The target is the energy transducer TonB from Alphaproteobacteria, or possibly one domain of it. The site considered here spans a helix face, several strands and the neighbouring loops, and the binder is an antibody Fv. Every structure and outcome below is computed, and no affinity has been measured.

Target sequence: AQQAAQASAPAAPTARRGAADGLDVSAPPGASRNYAAKVRSWLYAHKIYPRRARMRHEEGRVQVRFVIDRAGVLIEGVIIQGSGNGALDEEAAAMMRRASPFPKAPGDVPGERIEFVAPIEFILPV

Starting design: VH: QVQLVQSGAEVKKPGASVKVSCKASGYISTRHKLHWVRQAPGQGLEWMGETFFGSGSTTYNEKFKGKATMTRDTSTSTAYMELSSLRSEDTAVYYCTIYNLRDRALVYWGQGTLVTVSS VL: DIVMTQTPLSLSVTPGQPASISCRSSQSLDLDSGNPYLEWYLQKPGQSPKLLIYKVSNRDSGVPDRFSGSGSGTGFTLKISRVEAEDVGVYYCFQDLLYPFTFGGGTKLEIK

Structure prediction before any mutation:
């Protein structure tokens, strides 16, 4: 019984290495957070609120996972949790593609592929 | 402004199902989601999942996929959570709560529904 | 999943004295420029949890100003400048940056 609980640890390959947590980058404090913040900021700068959703006052949140190489080129991007709104979900996918290439990985961030998990929020002003 | 009133306590045998209701009074907007949180006796809080009240779209904590089914009825402003194949470890208080996207917080809470699973 | 670790597990405080509760996340709760995805909830004995602080430092309506929150990155603190009898209960931190959303294990506050 105890071994079965241990066997249920997140070894499942549903997602590569980031399925159980967001930024799966083991780096010195500050350096890794700076790059992660830069990458997410870069992604968010490419967000376009879909016109139909804006006109209909539709808001939501999408959680995405994407993998880039050290040059910042998008290798894969997926929605791991949709918003329940097709237009918002389509934009989340499109903005990941538009943002490629992302800022290059600095030397203190290890790995040939760098995985990110991020929320994308669609919230209108009052 | 919003009040959440949950269905009453339930006592169930292992293997049964239970459906907890959560009726909202007051204004619910597209900026609100209804969340479910459980608390086993003497334990802390555990997030189970969320439902957009408008669309019915649901996000589950993976731990509860297959155990919980979250739905809603917009005509009665009521959300539901059904727990299937009940086991003794499902004994807990189940809370519904309203998440506000703008504030990013669980701003209104139901009174809780105790579900007891015993033979 | 983001693991939220609270310390201490319990506090026993003389009325009028300060209290401090720590919450550490297994990864940064910052997003770009600002408001980390961290809230505090209080569950008084026999009651439902209630929102205390959202976006790290914003008190919910009706929360006394003796409560304050601070922190960024992976480390967050809730302070009570002068504990009163009505503050008894279990305090939970909560992250809503990434699914699944997770609570800390709780900190029980008692009066000596």
């Amino acid at each position: 019984a105890q071994q079965a609980a241990q066997a249920s640890a997140p070894a499942a390959p549903t997602a590569r290495r980031g399925a159980a947590d967001g930024l799966d980058v083991s780096a010195p404090p500050g350096a890794s957070r700076n790059y992660a913040a830069k990458v997410r900021s870069w992604l968010y700068a490419h967000k376009i609120y879909p016109r139909r959703a804006r006109m209909r006052h539709e808001e939501g949140r999408v959680q995405v996972r994407f993998v880039i190489d050290r040059a910042g080129v998008l290798i894969e991007g997926v929605i791991i949790q949709g918003s329940g709104n097709g237009a918002l979900d389509e934009e989340a996918a499109a903005m990941m593609r538009r943002a490629s290439p992302f800022p290059k990985a600095p030397g203190d961030v290890p790995g040939e592929r760098i995985e990110f998990v991020a929320p994308i929020e669609f919230i209108l002003p009052v | 402004q919003v009040q959440l009133v949950q269905s009453g306590a339930e006592v169930k045998k292992p293997g049964a199902s239970v459906k907890v209701s959560c009726k909202a009074s007051g204004y619910i907007s597209t900026r609100h989601k209804l969340h479910w949180v459980r608390q086993a006796p003497g334990q802390g809080l555990e997030w189970m999942g969320e439902t957009f009240f408008g669309s019915g779209s649901t996000t589950y904590n993976e731990k509860f996929k297959g155990k919980a089914t979250m739905t809603r009825d917009t005509s009665t402003s009521t959300a539901y959570m059904e727990l299937s194949s009940l086991r003794s470890e499902d004994t807990a208080v189940y809370y519904c709560t309203i998440y506000n996207l703008r504030d990013r917080a669980l701003v209104y809470w139901g009174q809780g529904t105790l579900v007891t699973v015993s033979s | 999943d983001i693991v939220m670790t609270q310390t201490p597990l319990s506090l026993s405080v003389t009325p009028g004295q300060p209290a401090s509760i720590s919450c550490r996340s297994s990864q940064s709760l910052d997003l770009d420029s600002g408001n980390p995805y961290l809230e505090w909830y209080l569950q008084k004995p026999g009651q439902s949890p209630k929102l205390l602080i959202y976006k790290v430092s914003n008190r919910d309506s009706g929360v006394p100003d003796r409560f304050s929150g601070s922190g960024s990155g992976t480390g967050f603190t809730l302070k009570i400048s002068r504990v009163e009898a009505e503050d008894v209960g279990v305090y939970y931190c909560f992250q809503d940056l990434l699914y699944p959303f997770t609570f800390g294990g709780g900190t029980k506050l008692e009066i000596k």

Numbering is sequential along each chain rather than following an antibody scheme. Binder residues are marked VH or VL, and unmarked ones are TonB's. Each variant is made from and compared with the parent, the best design so far.

Variant 1 combines VH Arg31Phe and VH Thr58His. In CDR-H1 the arginine forms a salt bridge with Glu59 and hydrogen-bonds to the Leu124 backbone, while the CDR-H2 threonine grazes Gln81. The pair is predicted to be strongly deleterious. No reliable pose emerges, so the cause is uncertain, though phenylalanine can make neither of the arginine's polar interactions.

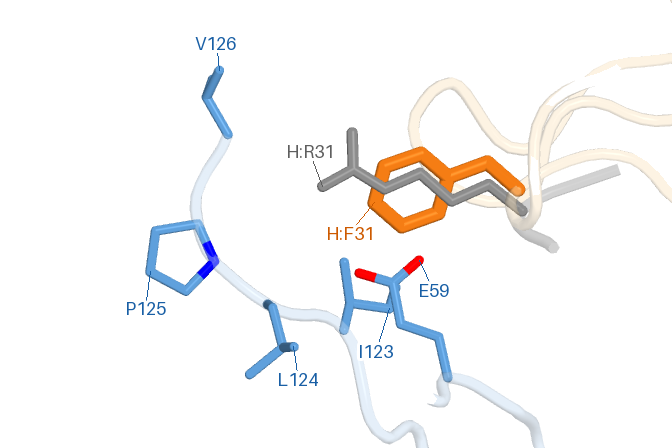
VH Arg31Phe laid onto the parent's pose near Glu59 and Leu124, with the old side chain gray, the new one orange and target residues blue. Only one of the repeated predictions is pictured each time, with dashes for its possible hydrogen bonds; some don't hold up in repeat predictions, and the text doesn't count them.

Variant 2 carries VH Lys33His, VL Ser28Asp and VL Leu97Phe. The lysine brushes Arg61, the CDR-L1 serine brushes Arg33, and the CDR-L3 leucine rests against Pro119 while its backbone hydrogen-bonds to Arg61. The modelled interaction gets much stronger, and this becomes the parent. VL Asp28 forms a salt bridge with Arg33 on the helix, VL Phe97 keeps the leucine's contacts, and VH His33 just reaches Gly60. The new charge pair is a plausible reason, but no replacement is tested alone.

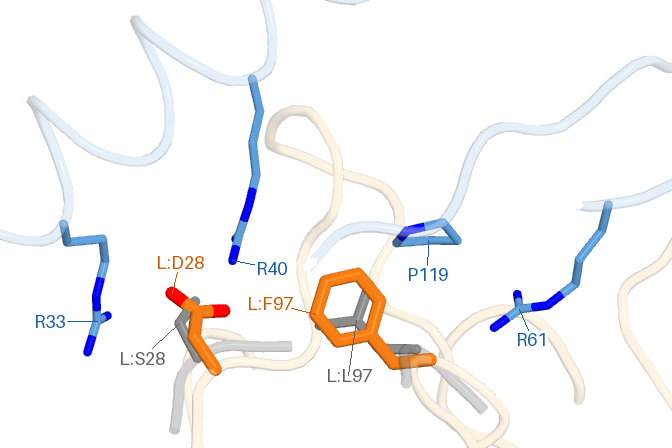
VL Leu97Phe and VL Ser28Asp with Arg33, Arg40, Arg61 and Pro119.

Variant 3 makes VL Phe97Trp and VL Tyr99Phe. The phenylalanine contacts Pro119 and Arg61; the tyrosine lies against Gln63 and Gln81. It is inferior by the score. Both new rings keep those contacts, but VL Leu31 loses Pro119, perhaps crowded by the tryptophan.

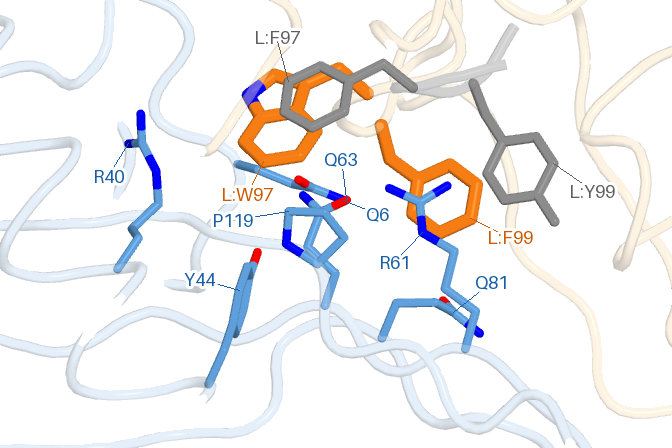
VL Phe97Trp and VL Tyr99Phe with Arg61, Gln63, Gln81 and Pro119.

Variant 4 pairs VH Ser57Tyr with VL Leu98His. The serine skims Gly84, and the leucine sits against Gln63, Val117 and Ala118 on the strands. This variant is predicted to bind far more weakly. The tyrosine gains a hydrogen bond to Gln81 and contacts Gly82 through Gly84, but the histidine loses Ala118. A polar ring may suit this largely nonpolar patch poorly.

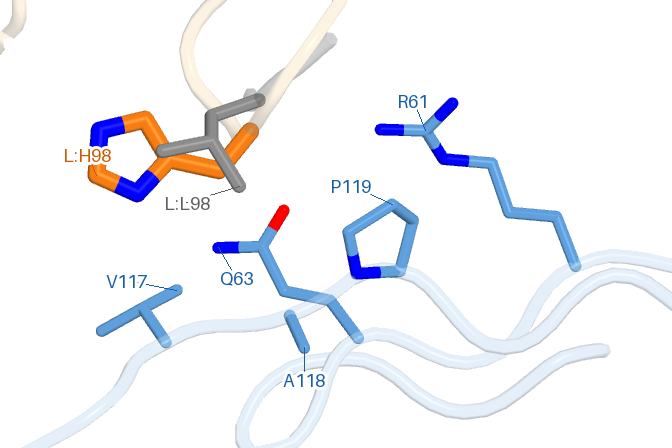
VL Leu98His with Gln63, Val117 and Ala118.

Variant 5 introduces VH Phe52Asn, VH Ser55Asn and VL Ser33Asp. The phenylalanine lightly contacts Glu59, Ser83 and Gly84, VH Ser55 hydrogen-bonds to the Gly84 backbone, and VL Ser33 has no stable partner. The set is predicted to be beneficial and is carried forward. In a shifted pose, VH Asn52 grazes Ser83, VH Asn55 keeps the hydrogen bond, and VL Tyr99 gains Arg61. VL Asp33 makes no steady contact, though its charge may complement the basic helix.

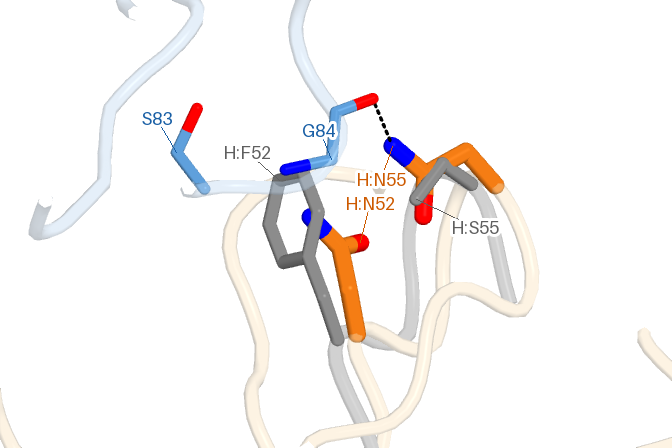
VH Ser55Asn and VH Phe52Asn near Ser83 and Gly84, with the old binder laid onto the new pose.

Variant 6 has VH Arg31Gln, VL Leu98Tyr and VL Phe101Ala. In this parent the arginine only brushes Glu59, the leucine covers its strand patch, and the phenylalanine leans on Arg61. The modelled interaction gets much weaker. The Fv adopts a different pose, where the glutamine contacts Glu58 and Glu59 but neither new VL residue holds the target. Lost CDR-L3 packing is a likely contributor.

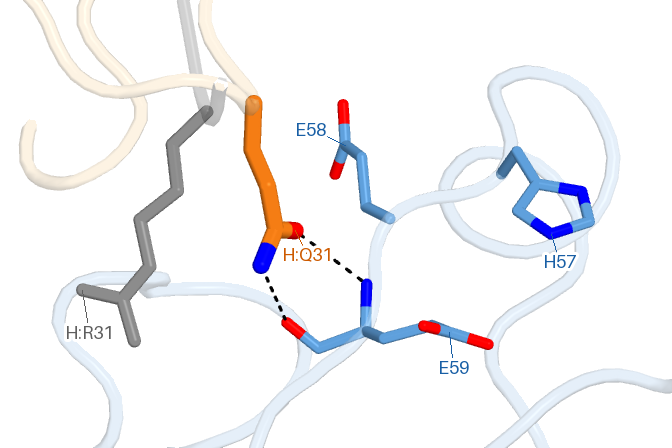
VH Arg31Gln near His57, Glu58 and Glu59, with the old binder laid onto the new pose.

Variant 7 applies VH Thr30Arg and VL Pro36Tyr at positions without steady target contacts. It is superior by the score and becomes the parent. The arginine hydrogen-bonds to the Arg56 backbone and touches His57, while the tyrosine finds no partner. As the pose shifts, VL Asp30 gains a backbone hydrogen bond to Arg33, VL Leu31 trades Tyr44 and Pro119 for Arg33 and Ala36, and VL Tyr37 loses its hydrogen bond to Glu121. Either the arginine's reach or a CDR-L1 freed of proline could be responsible.

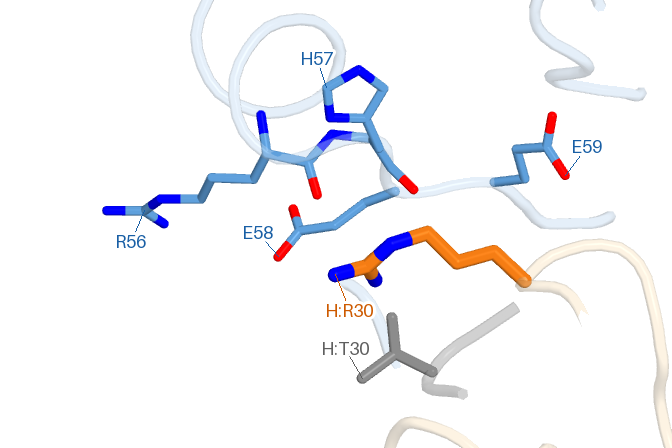
VH Thr30Arg near Arg56 and His57, with the old binder laid onto the new pose.

Variant 8 makes VH Arg102Met and VL Asn35Ser, where the CDR-H3 arginine touches Val126 and the asparagine touches Tyr44. Weaker binding is predicted. The methionine contacts Ile123 instead, and the serine has no steady contact. CDR-L1 regains some earlier contacts but gives up its recent ones with Arg33 and Ala36, which may explain the decline.

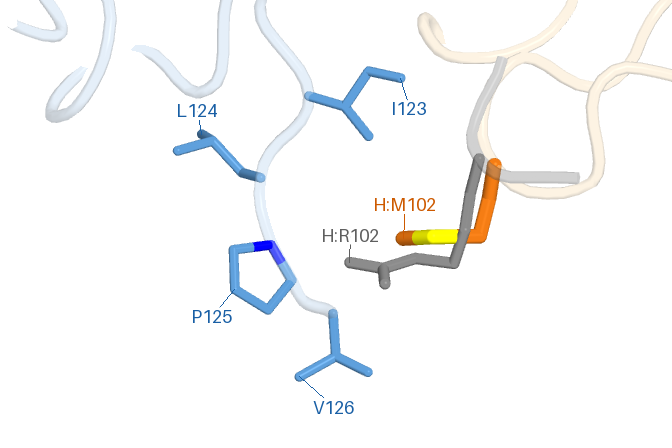
VH Arg102Met with Ile123 through Val126.

Variant 9 tries VH Thr58Ser and VL Asp28Glu. The threonine grazes Gln81, and the aspartate pairs with Arg33. The change is predicted to be neutral, so the parent stays. The serine loses a marginal contact and the glutamate keeps the salt bridge, suggesting that charge matters more than length there.

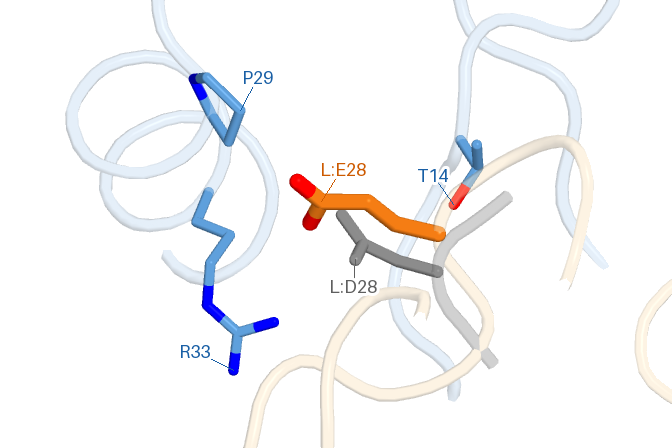
VL Asp28Glu with Thr14, Pro29 and Arg33.

Variant 10 carries VH Asn100Thr in CDR-H3 and VL Asp60Ala in CDR-L2, neither position being in steady contact with TonB. The modelled interaction gets stronger, and both replacements are kept. The new residues also lack partners, and the shifted pose sheds some contacts elsewhere, so the contacts do not explain the gain.

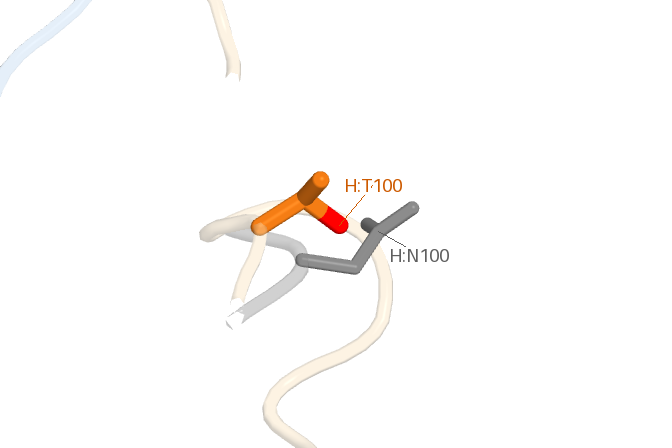
VH Asn100Thr, with no target residue close enough to draw.

Variant 11 combines VH Arg31Leu and VL Phe101Trp. The arginine now pairs with Glu59 and hydrogen-bonds to the Pro125 backbone; the phenylalanine still meets Arg61. The result is far inferior by the score. Leucine touches Glu59 and tryptophan touches Arg61, but the arginine's polar interactions are gone. That loss probably hurts, although the bulkier ring may too.

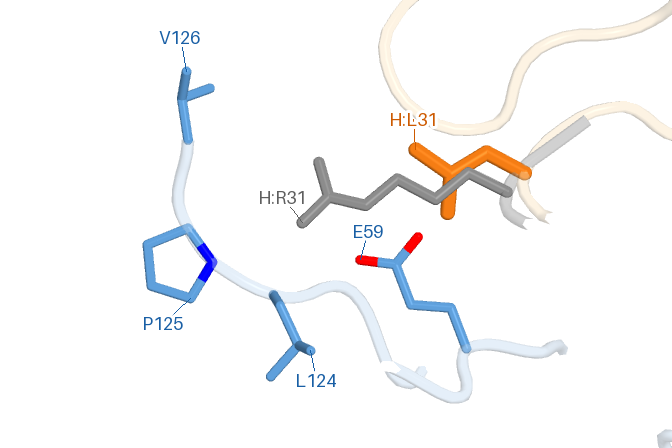
VH Arg31Leu with Glu59, Leu124 and Pro125.

Variant 12 makes VH Asn55Thr and VL Asp33Trp. The asparagine skims Ser83 through Asn85, and in this parent the aspartate forms a salt bridge with Arg40. The pair is predicted to be deleterious. Threonine grazes only Ser83, while tryptophan spreads over Asn34, Ala37 and Lys38. The added surface apparently fails to make up for the lost charge pair.

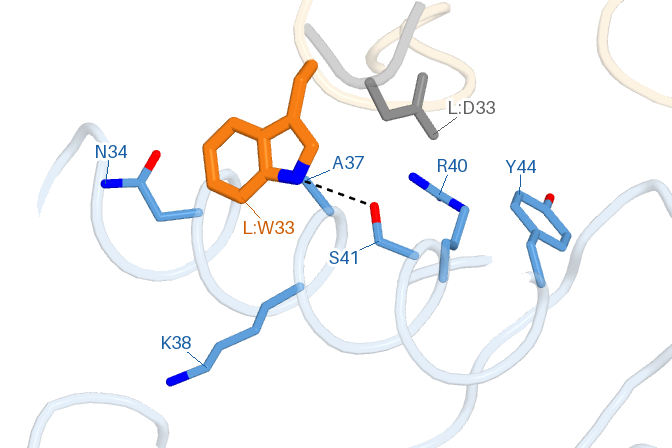
VL Asp33Trp with Asn34, Ala37, Lys38 and Arg40.

Variant 13 introduces VL Leu98Met and VL Tyr99Trp. The leucine contacts Gln63, Val117 and Ala118, and the tyrosine contacts Arg61, Gln63 and Gln81. It is predicted to bind much more weakly. Tryptophan retains the tyrosine's partners, but methionine misses Ala118, and VL Asp33 loses its Arg40 salt bridge as the pose shifts. Shape, beyond hydrophobicity alone, seems to matter on these strands.

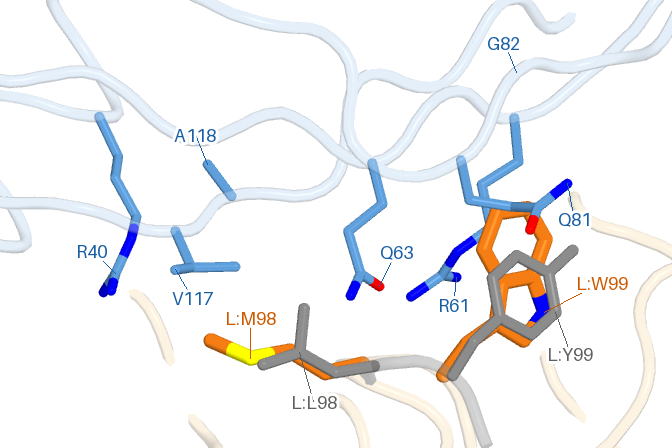
VL Leu98Met and VL Tyr99Trp with Arg61, Gln63, Gln81, Val117 and Ala118.

Variant 14 pairs VL Asn35Ile with VL Leu98Glu. The asparagine brushes Arg40 and Tyr44, and the leucine occupies the same strand patch. These replacements are predicted to be highly deleterious. There is no dependable pose to inspect, but burying a carboxylate against Val117 and Ala118 would plausibly be costly.

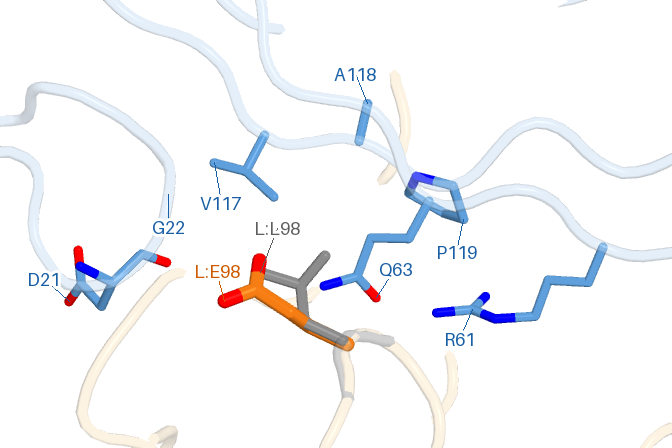
VL Leu98Glu laid onto the parent's pose near Gln63, Val117 and Ala118.

Variant 15 moves a charge along CDR-L1 with VL Asp32Asn and VL Asn35Asp. The original aspartate pairs with Arg33, and the original asparagine grazes Arg40 and Tyr44. The modelled interaction gets weaker. VL Asn32 touches Ala37, VL Asp35 finds no partner, and VL Asp33 loses its bridge to Arg40. With net charge unchanged, placement of the acids appears to count.

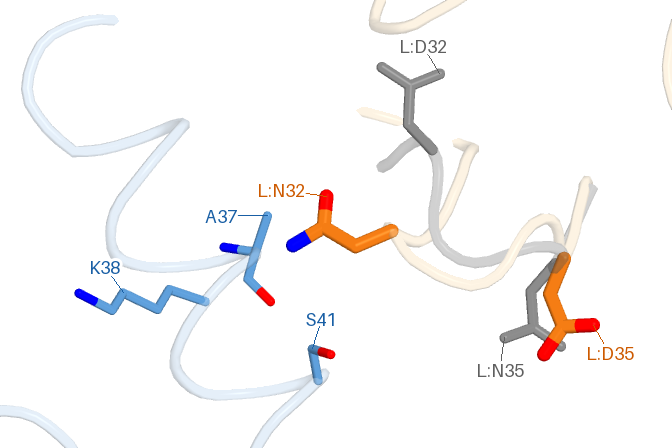
VL Asp32Asn and VL Asn35Asp near Ala37, Lys38 and Ser41, with the old binder laid onto the new pose.

The best design is variant 10, far superior to the start by the score and with a confidently predicted interface. It carries Thr30Arg, Lys33His, Phe52Asn, Ser55Asn and Asn100Thr in VH, and Ser28Asp, Ser33Asp, Pro36Tyr, Asp60Ala and Leu97Phe in VL.

Final design: VH: QVQLVQSGAEVKKPGASVKVSCKASGYISRRHHLHWVRQAPGQGLEWMGETNFGNGSTTYNEKFKGKATMTRDTSTSTAYMELSSLRSEDTAVYYCTIYTLRDRALVYWGQGTLVTVSS VL: DIVMTQTPLSLSVTPGQPASISCRSSQDLDLDDGNYYLEWYLQKPGQSPKLLIYKVSNRASGVPDRFSGSGSGTGFTLKISRVEAEDVGVYYCFQDFLYPFTFGGGTKLEIK

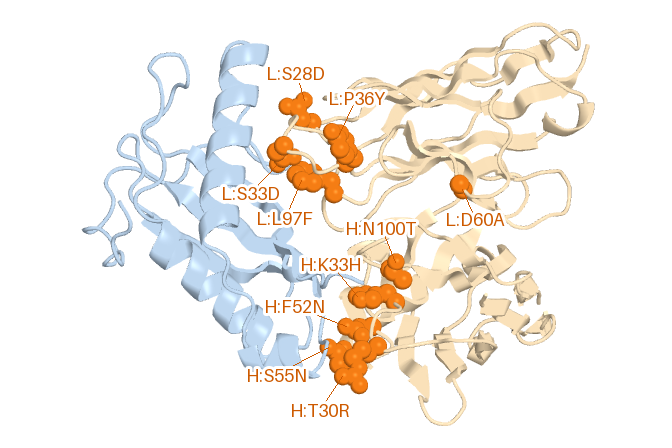
The final complex, with TonB pale blue, the binder pale orange and side chains that differ from the start as orange spheres.

Since the replacements come in groups, the lessons for single positions are inferences. Against the helix, the predictions favor an acidic CDR-L1: Asp or Glu at VL 28 and Asp at VL 32 for Arg33, and Asp at VL 33 for Arg40, with VL Leu31 supplying nonpolar packing. On the strands they favor a closely fitted CDR-L3, with VL Phe97 on Pro119, VL Leu98 on Val117 and Ala118, VL Tyr99 on Gln63 and Gln81, and VL Phe101 on Arg61. VH Arg31 and VH Arg104 supply positive charge for Glu59 and Glu121, VH Thr59 hydrogen-bonds to Gln81, and VH Leu101 and VH Arg102 rest on Ile123 and Val126. The predictions disfavor removing the CDR-L1 acids or enlarging the CDR-L3 rings to tryptophan. Above all, they favor keeping VH Arg31 and VL Leu98, as every variant replacing either is predicted to bind far more weakly.